User: What surface of Staphylococcus carnosus adenylyl-sulfate kinase does this nanobody cover?

Target: MVKSQNITWHDSEVTKNERQEKNGHKSVVLWFTGLSGSGKSTISVALEKALFERGVRSYRLDGDNIRHGLNNNLGFSPEDRKENIRRIGEVSKLLSDAGLITLTAFISPYREDRDHVREILEDGEFVEVYTKASVAACEERDPKQLYKKVRAGEIKNFTGIDAPYEAPEDPEIIVDTEENSVEEAVEQIIQYLEDQKVI

Starting binder: QLQLVESGGGLVQAGGSMRLSCAASGFTENTEMGWHRQAPGKQRELVAKIFGDKTYVDDSVKGRFTISRDNTKNTVYLQMNSLKVEDTAVYYCAALQPRSQSYDFYWGQGTQVTVSS

Predicted starting complex, target first:
């Protein structure tokens, strides 16, 4: 029998502020959103490396690892897809409370789901990074030939073509990937973090 | 060409066994695949899923149902043993293809399983 309600996580002696002071940076969740082929994954991987080289404590969430661990009981229904995003938000909150800058690059198409993650975080803790590119630009890049397969009718329910994508209305960061290189995008995000005194 | 085609459904007596097949042309071992079911008046629910050598089976059918995959035939199987009337549903094969941390979802047409007492 588990002994009861004197669990320290409720009234932790080490606060988030104390973790941030010891780390030398604040904790935020960088929530990347955008179309497939817009540069979310490429930029988030490059940013993770740049933060690591600066001594910043960060962690990038991997969707496959989550689906085979925490989310192993989730199926493919619309309800389970929404629940997947909710759980990722809760993990991101815990990692932020632990003092990490958390990076997520899931294609989270609905504003409502992203806004729920924003709501469970503290003011300034949710940094929505919109990787902006037109469908045409993403389709021209098509690095895995997914858009080609969608247009041929081989793939259905593809976000931005025959399934909706709701662009953020007021994201903290807009990275125009038609106008900026990966390196310029990473520099833009780091500059934002410096301007906000996160790093 | 990405297609999911179920077969093997039908009528079976309670306590019996049945094997469902899903021909999954165009998918690889890196595609997460599974079976969902929808009983009349209920929402579609996960029954079992497989990714590589990892499987999940819902608690409601654990010990009775087994999911497996034959990559040489591009086919996913659901072996259903000790069937109960409560297992009556339309069974759907499904695939989740992770790409650049997005998810593409595919559904088969469904196959009816009816368990009579």
């Amino acid at each position: 029998m588990v002994k009861s309600q004197n669990i320290t996580w409720h009234d932790s002696e080490v606060t988030k502020n104390e973790r941030q002071e010891k780390n030398g940076h604040k904790s935020v969740v960088l929530w990347f959103t955008g179309l497939s082929g817009s540069g979310k994954s490429t930029i988030s991987v490059a940013l993770e490396k740049a933060l690591f080289e600066r001594g910043v404590r960060s962690y990038r969430l991997d969707g496959d690892n989550i689906r085979h661990g925490l989310n192993n009981n989730l199926g493919f229904s619309p309800e389970d897809r929404k629940e997947n995003i909710r759980r990722i938000g809760e993990v991101s909150k815990l990692l932020s409370d632990a003092g990490l800058i958390t990076l997520t690059a899931f294609i989270s198409p609905y504003r409502e789901d992203r806004d729920h993650v924003r709501e469970i975080l503290e003011d300034g803790e949710f940094v929505e990074v919109y990787t902006k590119a037109s469908v045409a630009a993403c389709e021209e890049r098509d690095p895995k030939q997914l858009y080609k397969k969608v247009r041929a009718g081989e793939i259905k329910n593809f976000t931005g073509i025959d399934a909706p994508y709701e662009a953020p209305e007021d994201p903290e960061i807009i990275v125009d990937t038609e106008e900026n290189s990966v390196e310029e995008a990473v520099e833009q995000i780091i500059q934002y973090l410096e301007d906000q005194k996160v790093i | 060409q990405l297609q999911l085609v179920e077969s093997g459904g039908g009528l079976v007596q309670a306590g019996g066994s049945m094997r469902l097949s899903c021909a999954a042309s165009g998918f690889t071992e890196n595609t997460e695949m599974g079976w969902h079911r929808q009983a009349p008046g209920k929402q579609r629910e996960l029954v079992a899923k497989i990714f590589g050598d990892k499987t999940y089976v819902d608690d409601s059918v654990k010990g009775r149902f087994t999911i497996s995959r034959d990559n040489t035939k591009n086919t996913v199987y659901l072996q259903m043993n000790s069937l109960k009337v409560e297992d009556t549903a339309v069974y759907y094969c499904a695939a989740l293809q992770p790409r650049s941390q997005s998810y593409d979802f595919y559904w088969g047409q469904g196959t009816q399983v009816t368990v009579s007492s």

Advisor: It covers a patch of helices and loops. Target F76 meets binder H36, A94, L96 and W107, among others, while target R67 forms a salt bridge with binder E32. CDR3 reaches further, to hydrophobic target residues including I107, L146, I155 and F158. Numbering is sequential along each chain, not an antibody scheme. All structures and binding effects here are computed, not measured.

User: What does S to W at position 102, in CDR3, do?

Advisor: Predicted binding is essentially unchanged, so the start remains the running best. Serine rests against target I107. Tryptophan keeps that contact, hydrogen-bonds to target S36 and reaches K144 and L146. Binder R99 and F105 lose contacts, however, which may cancel the gain.

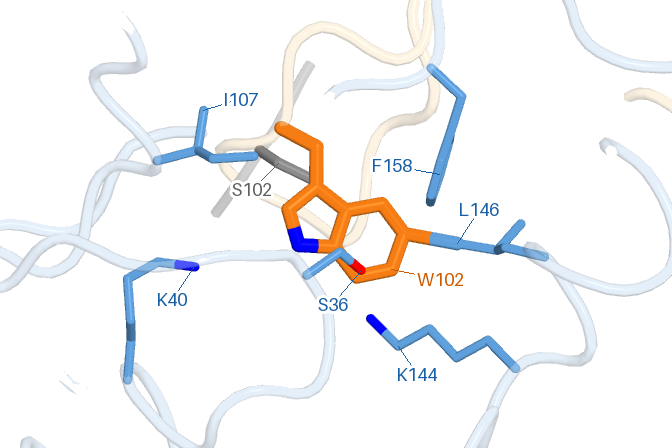
S to W at position 102, with the old side chain gray, the new one orange and target residues including S36, I107, K144 and L146 blue. Dashes in these pictures mark polar contacts in a single prediction; the text goes by what most predictions agree on, which may be fewer bonds.

User: How about Y to E at position 56, in CDR2, with A to V at position 95, in CDR3?

Advisor: The pair is predicted to impair binding and is dropped. Binder Y56 lies against target N72 and N73, while binder A95 grazes target F76. The mutant cannot be placed reliably, so its contacts offer no explanation.

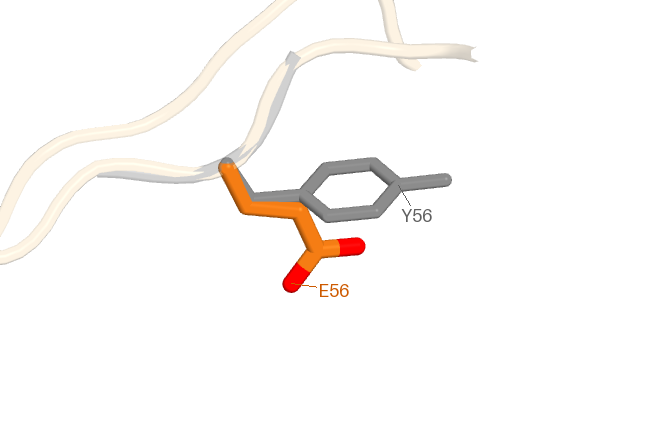
Y to E at position 56, with the old binder overlaid on the new pose and no target residue near enough to draw.

User: And L to W at position 96, in CDR3?

Advisor: This mutation is predicted to impair binding, so leucine stays. It fits against target R67 and F76, where a bulky indole may lack room, though the tryptophan design has no dependable pose to confirm that.

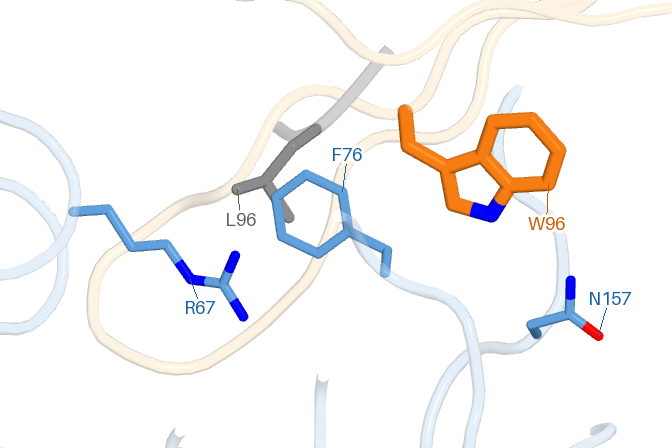
L to W at position 96, beside target R67, F76 and N157.

User: What about Y to S at position 103, also in CDR3?

Advisor: It is predicted to improve binding and becomes the running best. Tyrosine hydrogen-bonds to the backbone of target G63, whereas serine only brushes target R81, I107, N157 and T159. Binder F51 gains contact with target D64 and R67, so removing the ring may let the binder settle more closely elsewhere.

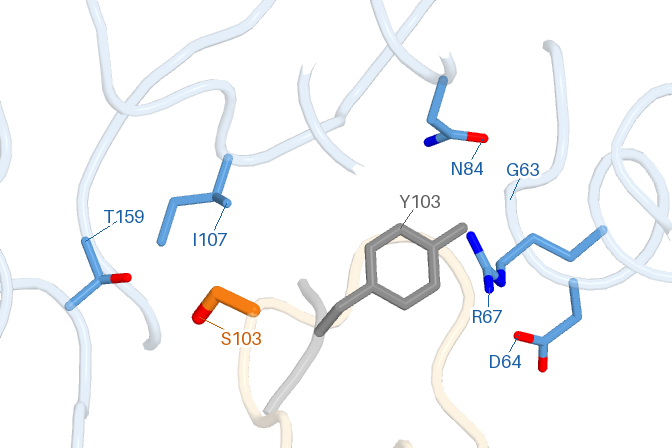
Y to S at position 103, with target G63, D64, R67, I107 and T159.

User: Building on that, K to R at position 54, in CDR2?

Advisor: Arginine is predicted to improve binding slightly and is carried forward. Lysine hardly reaches target H68, but arginine lies against it, and binder D53 gains a hydrogen bond to the same histidine. The flat guanidinium group plausibly suits that ring.

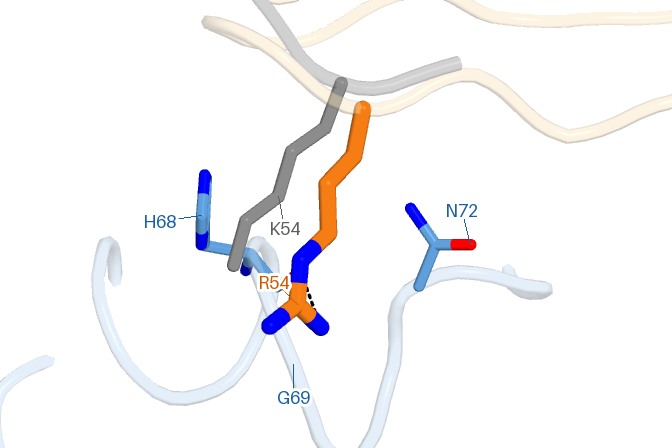
K to R at position 54, near target H68, G69 and N72.

User: In CDR3, what of R to F at position 99 with Q to Y at position 101?

Advisor: Together they are predicted to impair binding, and neither is kept. In the running best, R99 forms salt bridges with target D62 and D64. Phenylalanine touches target D64 and K144 but cannot pair charges. Tyrosine replaces a loosely engaged glutamine and hydrogen-bonds to the target backbone at G63 and D64. The lost bridges may matter, but this design cannot separate the two mutations.

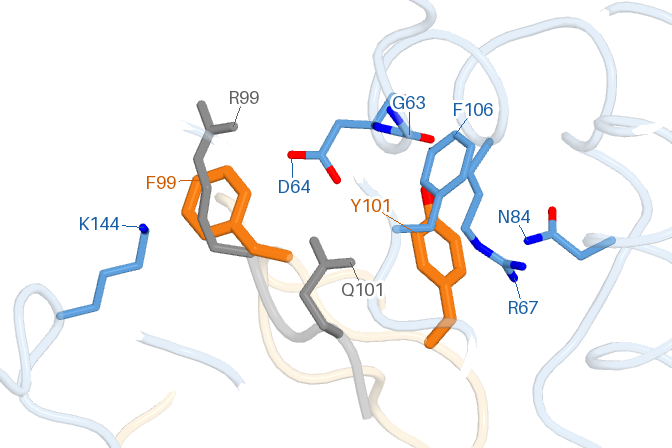
R to F at position 99 and Q to Y at position 101, with the old binder overlaid, near target G63, D64, F106 and K144.

User: What happens with R to S at position 54?

Advisor: Serine is predicted to impair binding, so arginine stays. The short side chain scarcely reaches target H68, and binder D53 loses its hydrogen bond there. Of lysine, arginine and serine, the one that best covers this histidine fares best.

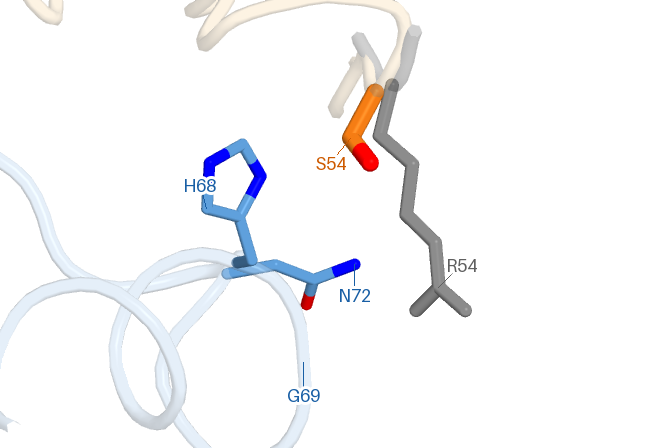
R to S at position 54, near target H68, G69 and N72.

User: And Q to Y at position 101 alone?

Advisor: By itself it is predicted to impair binding and is set aside. Glutamine skims target K40, A105, F106 and I107, while tyrosine settles against target L146, I155 and F158. That hydrophobic patch suits a ring, but the binder shifts, losing its H36 hydrogen bond to the target F76 backbone and its R99 salt bridge to target D62. Those costs may outweigh the new packing.

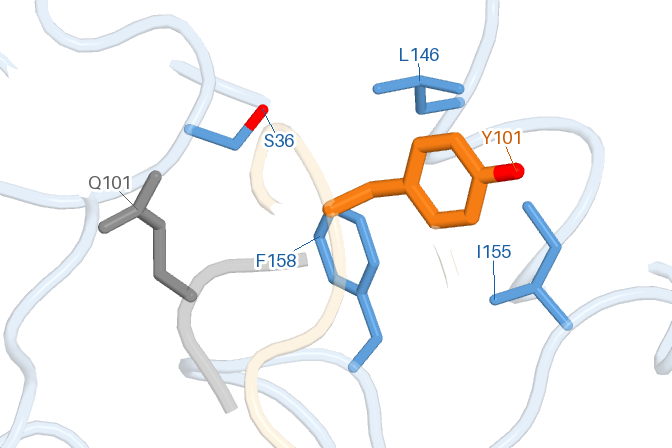
Q to Y at position 101, with the old binder overlaid, near target L146, I155 and F158.

User: How do L to E at position 96 and D to I at position 104, both in CDR3, fare?

Advisor: They are predicted to impair binding severely and are discarded. Binder L96 normally meets target R67 and F76, and binder D104 meets target F158. With no trustworthy pose for the mutant, the cause stays open.

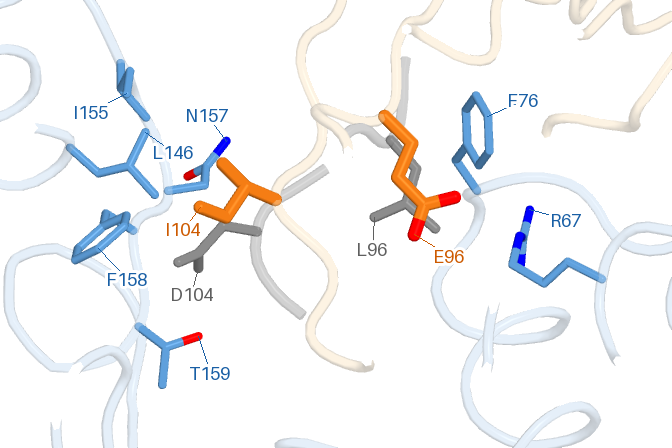
L to E at position 96 and D to I at position 104, with target R67, F76, I155 and F158.

User: What about S to F at position 103 with D to H at position 104?

Advisor: This design is predicted to impair binding greatly, so the running best stands. There, S103 hydrogen-bonds to target T159, which phenylalanine's side chain cannot do, and D104 leans on target F158. Two rings may crowd the loop, but the new pose is too uncertain to tell.

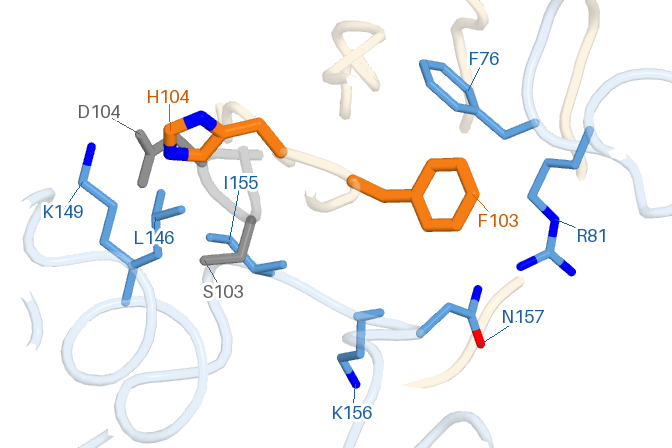
S to F at position 103 and D to H at position 104, with the old binder overlaid, near target F76, R81, I155 and N157.

User: And P to D at position 98, in CDR3, with Q to Y at position 101?

Advisor: Predicted binding stays about level, and the pair is not adopted. Proline only grazes target D64, whereas aspartate forms a salt bridge with target K144. Tyrosine now hydrogen-bonds to target R67. Against that, binder F51 loses target R67 and binder D53 loses its bond to target H68, perhaps evening the balance.

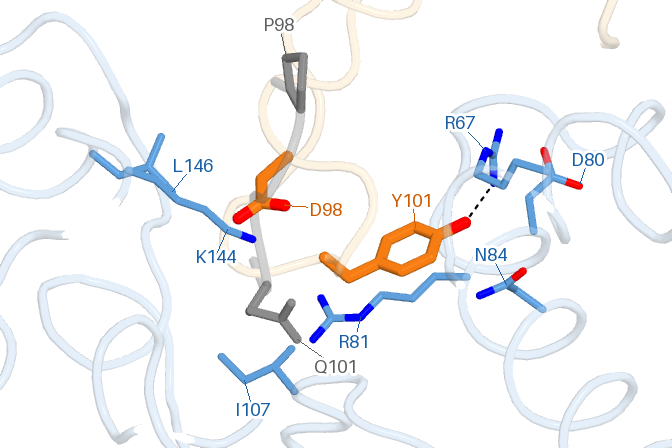
P to D at position 98 and Q to Y at position 101, with the old binder overlaid, near target R67, R81, N84 and K144.

User: What does A to M at position 95 do?

Advisor: Methionine is predicted to impair binding, so alanine remains. Both make only glancing contact with target F76. Elsewhere, contacts are traded, with binder L2 losing target I155 and binder Q97 gaining it. The extra bulk may act indirectly, through the loop's shape.

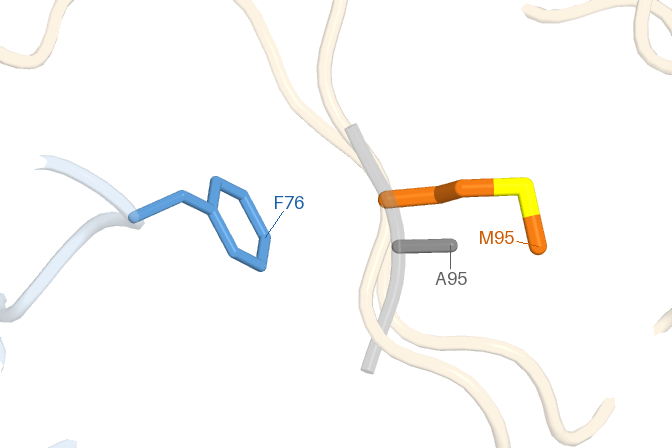
A to M at position 95, beside target F76.

User: What about Q to Y at position 101 with F to P at position 105, in CDR3?

Advisor: This combination is predicted to improve binding and becomes the running best. Unlike the loosely held glutamine, tyrosine nestles against target L146, I155 and F158, and its backbone bonds to target T159. Proline keeps phenylalanine's contact with target F76, adds R81, and makes a backbone hydrogen bond to target N157. Binder R99 loses its salt bridges, so they appear dispensable here. Since tyrosine alone is unfavorable, proline may shape the loop to accommodate it, though proline's effect alone is unknown.

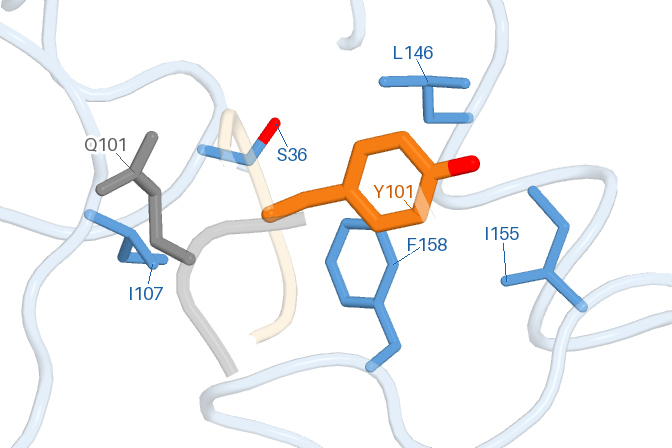
Q to Y at position 101, with the old binder overlaid, among target I107, L146, I155 and F158.

User: From there, S to D at position 100 and S to G at position 103, in the same loop?

Advisor: They are predicted to impair binding, though with some doubt, and both serines stay. Aspartate presses more closely on target I107 than serine does. Glycine keeps the backbone bond to target R81 but gives up contact with P109, and the binder shifts. A charge beside a hydrophobic residue or a looser loop could be responsible.

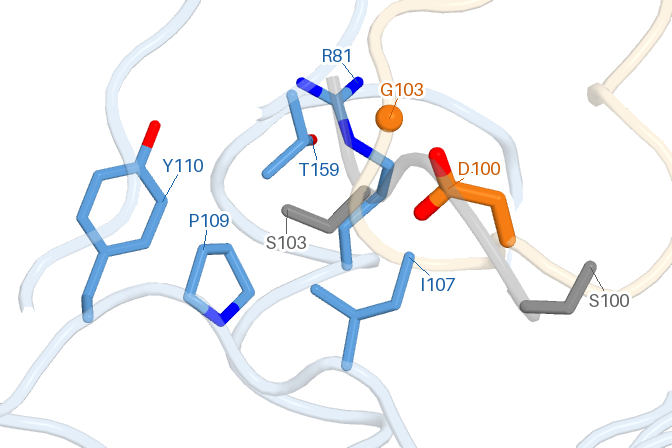
S to D at position 100 and S to G at position 103, with target R81, I107 and P109.

User: And L to E at position 96 on its own?

Advisor: Glutamate is predicted to impair binding and is not kept. It forms salt bridges with target R67 and R81 and, like leucine, touches F76. But the binder moves, and its L2 loses target I155 and K156. Taken with the tryptophan result, this suggests a site suited to a medium-sized hydrophobic side chain, despite the nearby positive charges.

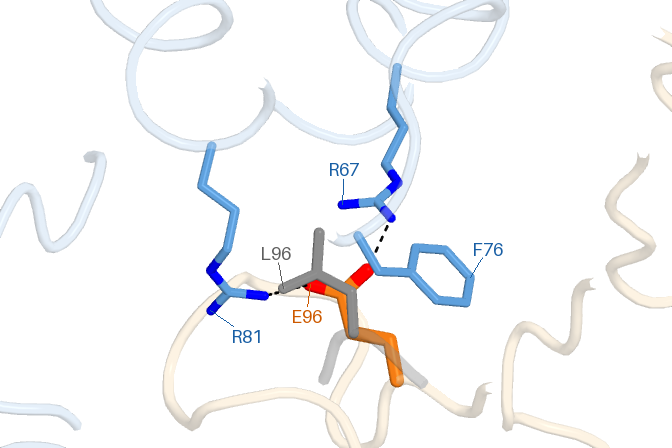
L to E at position 96, beside target R67, F76 and R81.

User: How about A to M at position 95 with R to V at position 99?

Advisor: The two are predicted to impair binding sharply and are dropped. Binder R99 lies along target D64, R67 and F106, with backbone bonds to target D64 and I107. Valine instead meets target S36, I107 and F158, while methionine remains marginal to the interface. The binder shifts, and its H36 loses the bond to target F76. Methionine is unfavorable in an earlier design, so valine cannot take all the blame.

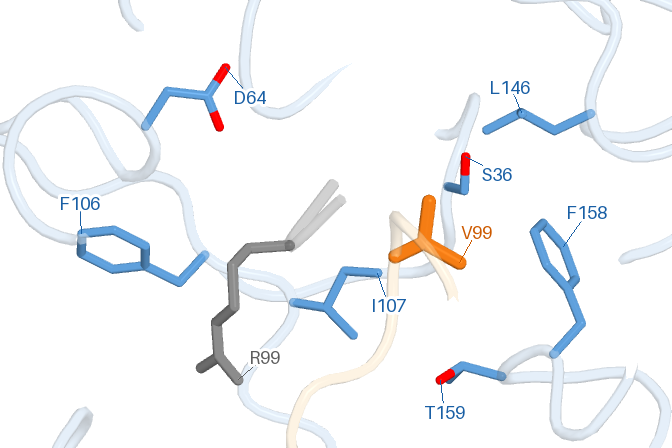
R to V at position 99, with target S36, D64, F106, I107 and F158.

User: Which design is best overall?

Advisor: It is this one: QLQLVESGGGLVQAGGSMRLSCAASGFTENTEMGWHRQAPGKQRELVAKIFGDRTYVDDSVKGRFTISRDNTKNTVYLQMNSLKVEDTAVYYCAALQPRSYSSDPYWGQGTQVTVSS

It carries K to R at position 54, Q to Y at position 101, Y to S at position 103 and F to P at position 105. Together they are predicted to improve binding greatly over the start, with moderate confidence in the modelled interface.

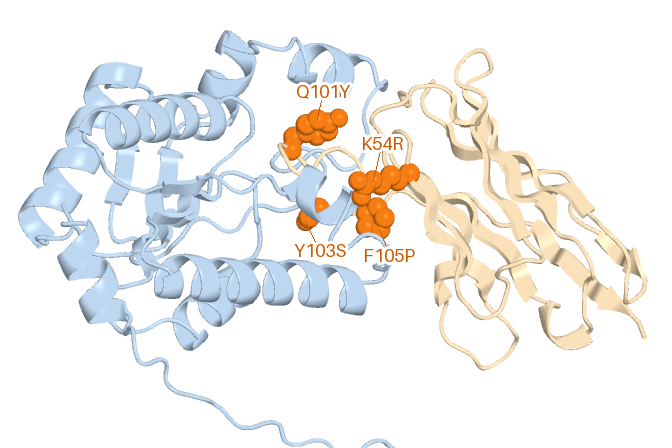
The final complex, with the target pale blue, the binder pale orange and side chains that differ from the start as orange spheres.

User: What does this target want from a binder?

Advisor: The predictions favor surrounding target F76 with binder H36, A94, L96, P105 and W107, while acidic binder E32 pairs with target R67. Target H68 suits the binder's aromatic F51, hydrogen-bonding D53 and long, flat-tipped R54.

In CDR3, they favor keeping arginine at 99, a small serine at 103, and aspartate at 104, which ends up bridging to target R81. Tyrosine at 101 covers target L146, I155 and F158, but among these designs it is favored only alongside proline at 105.

They disfavor methionine at binder position 95, tryptophan or glutamate at 96, and serine at 54. Rings at 103 and replacements of binder Y56, R99 or D104 also look risky, though much of that evidence comes from paired mutations. New packing or salt bridges seem to offer little when they pull the binder away from contacts it already has.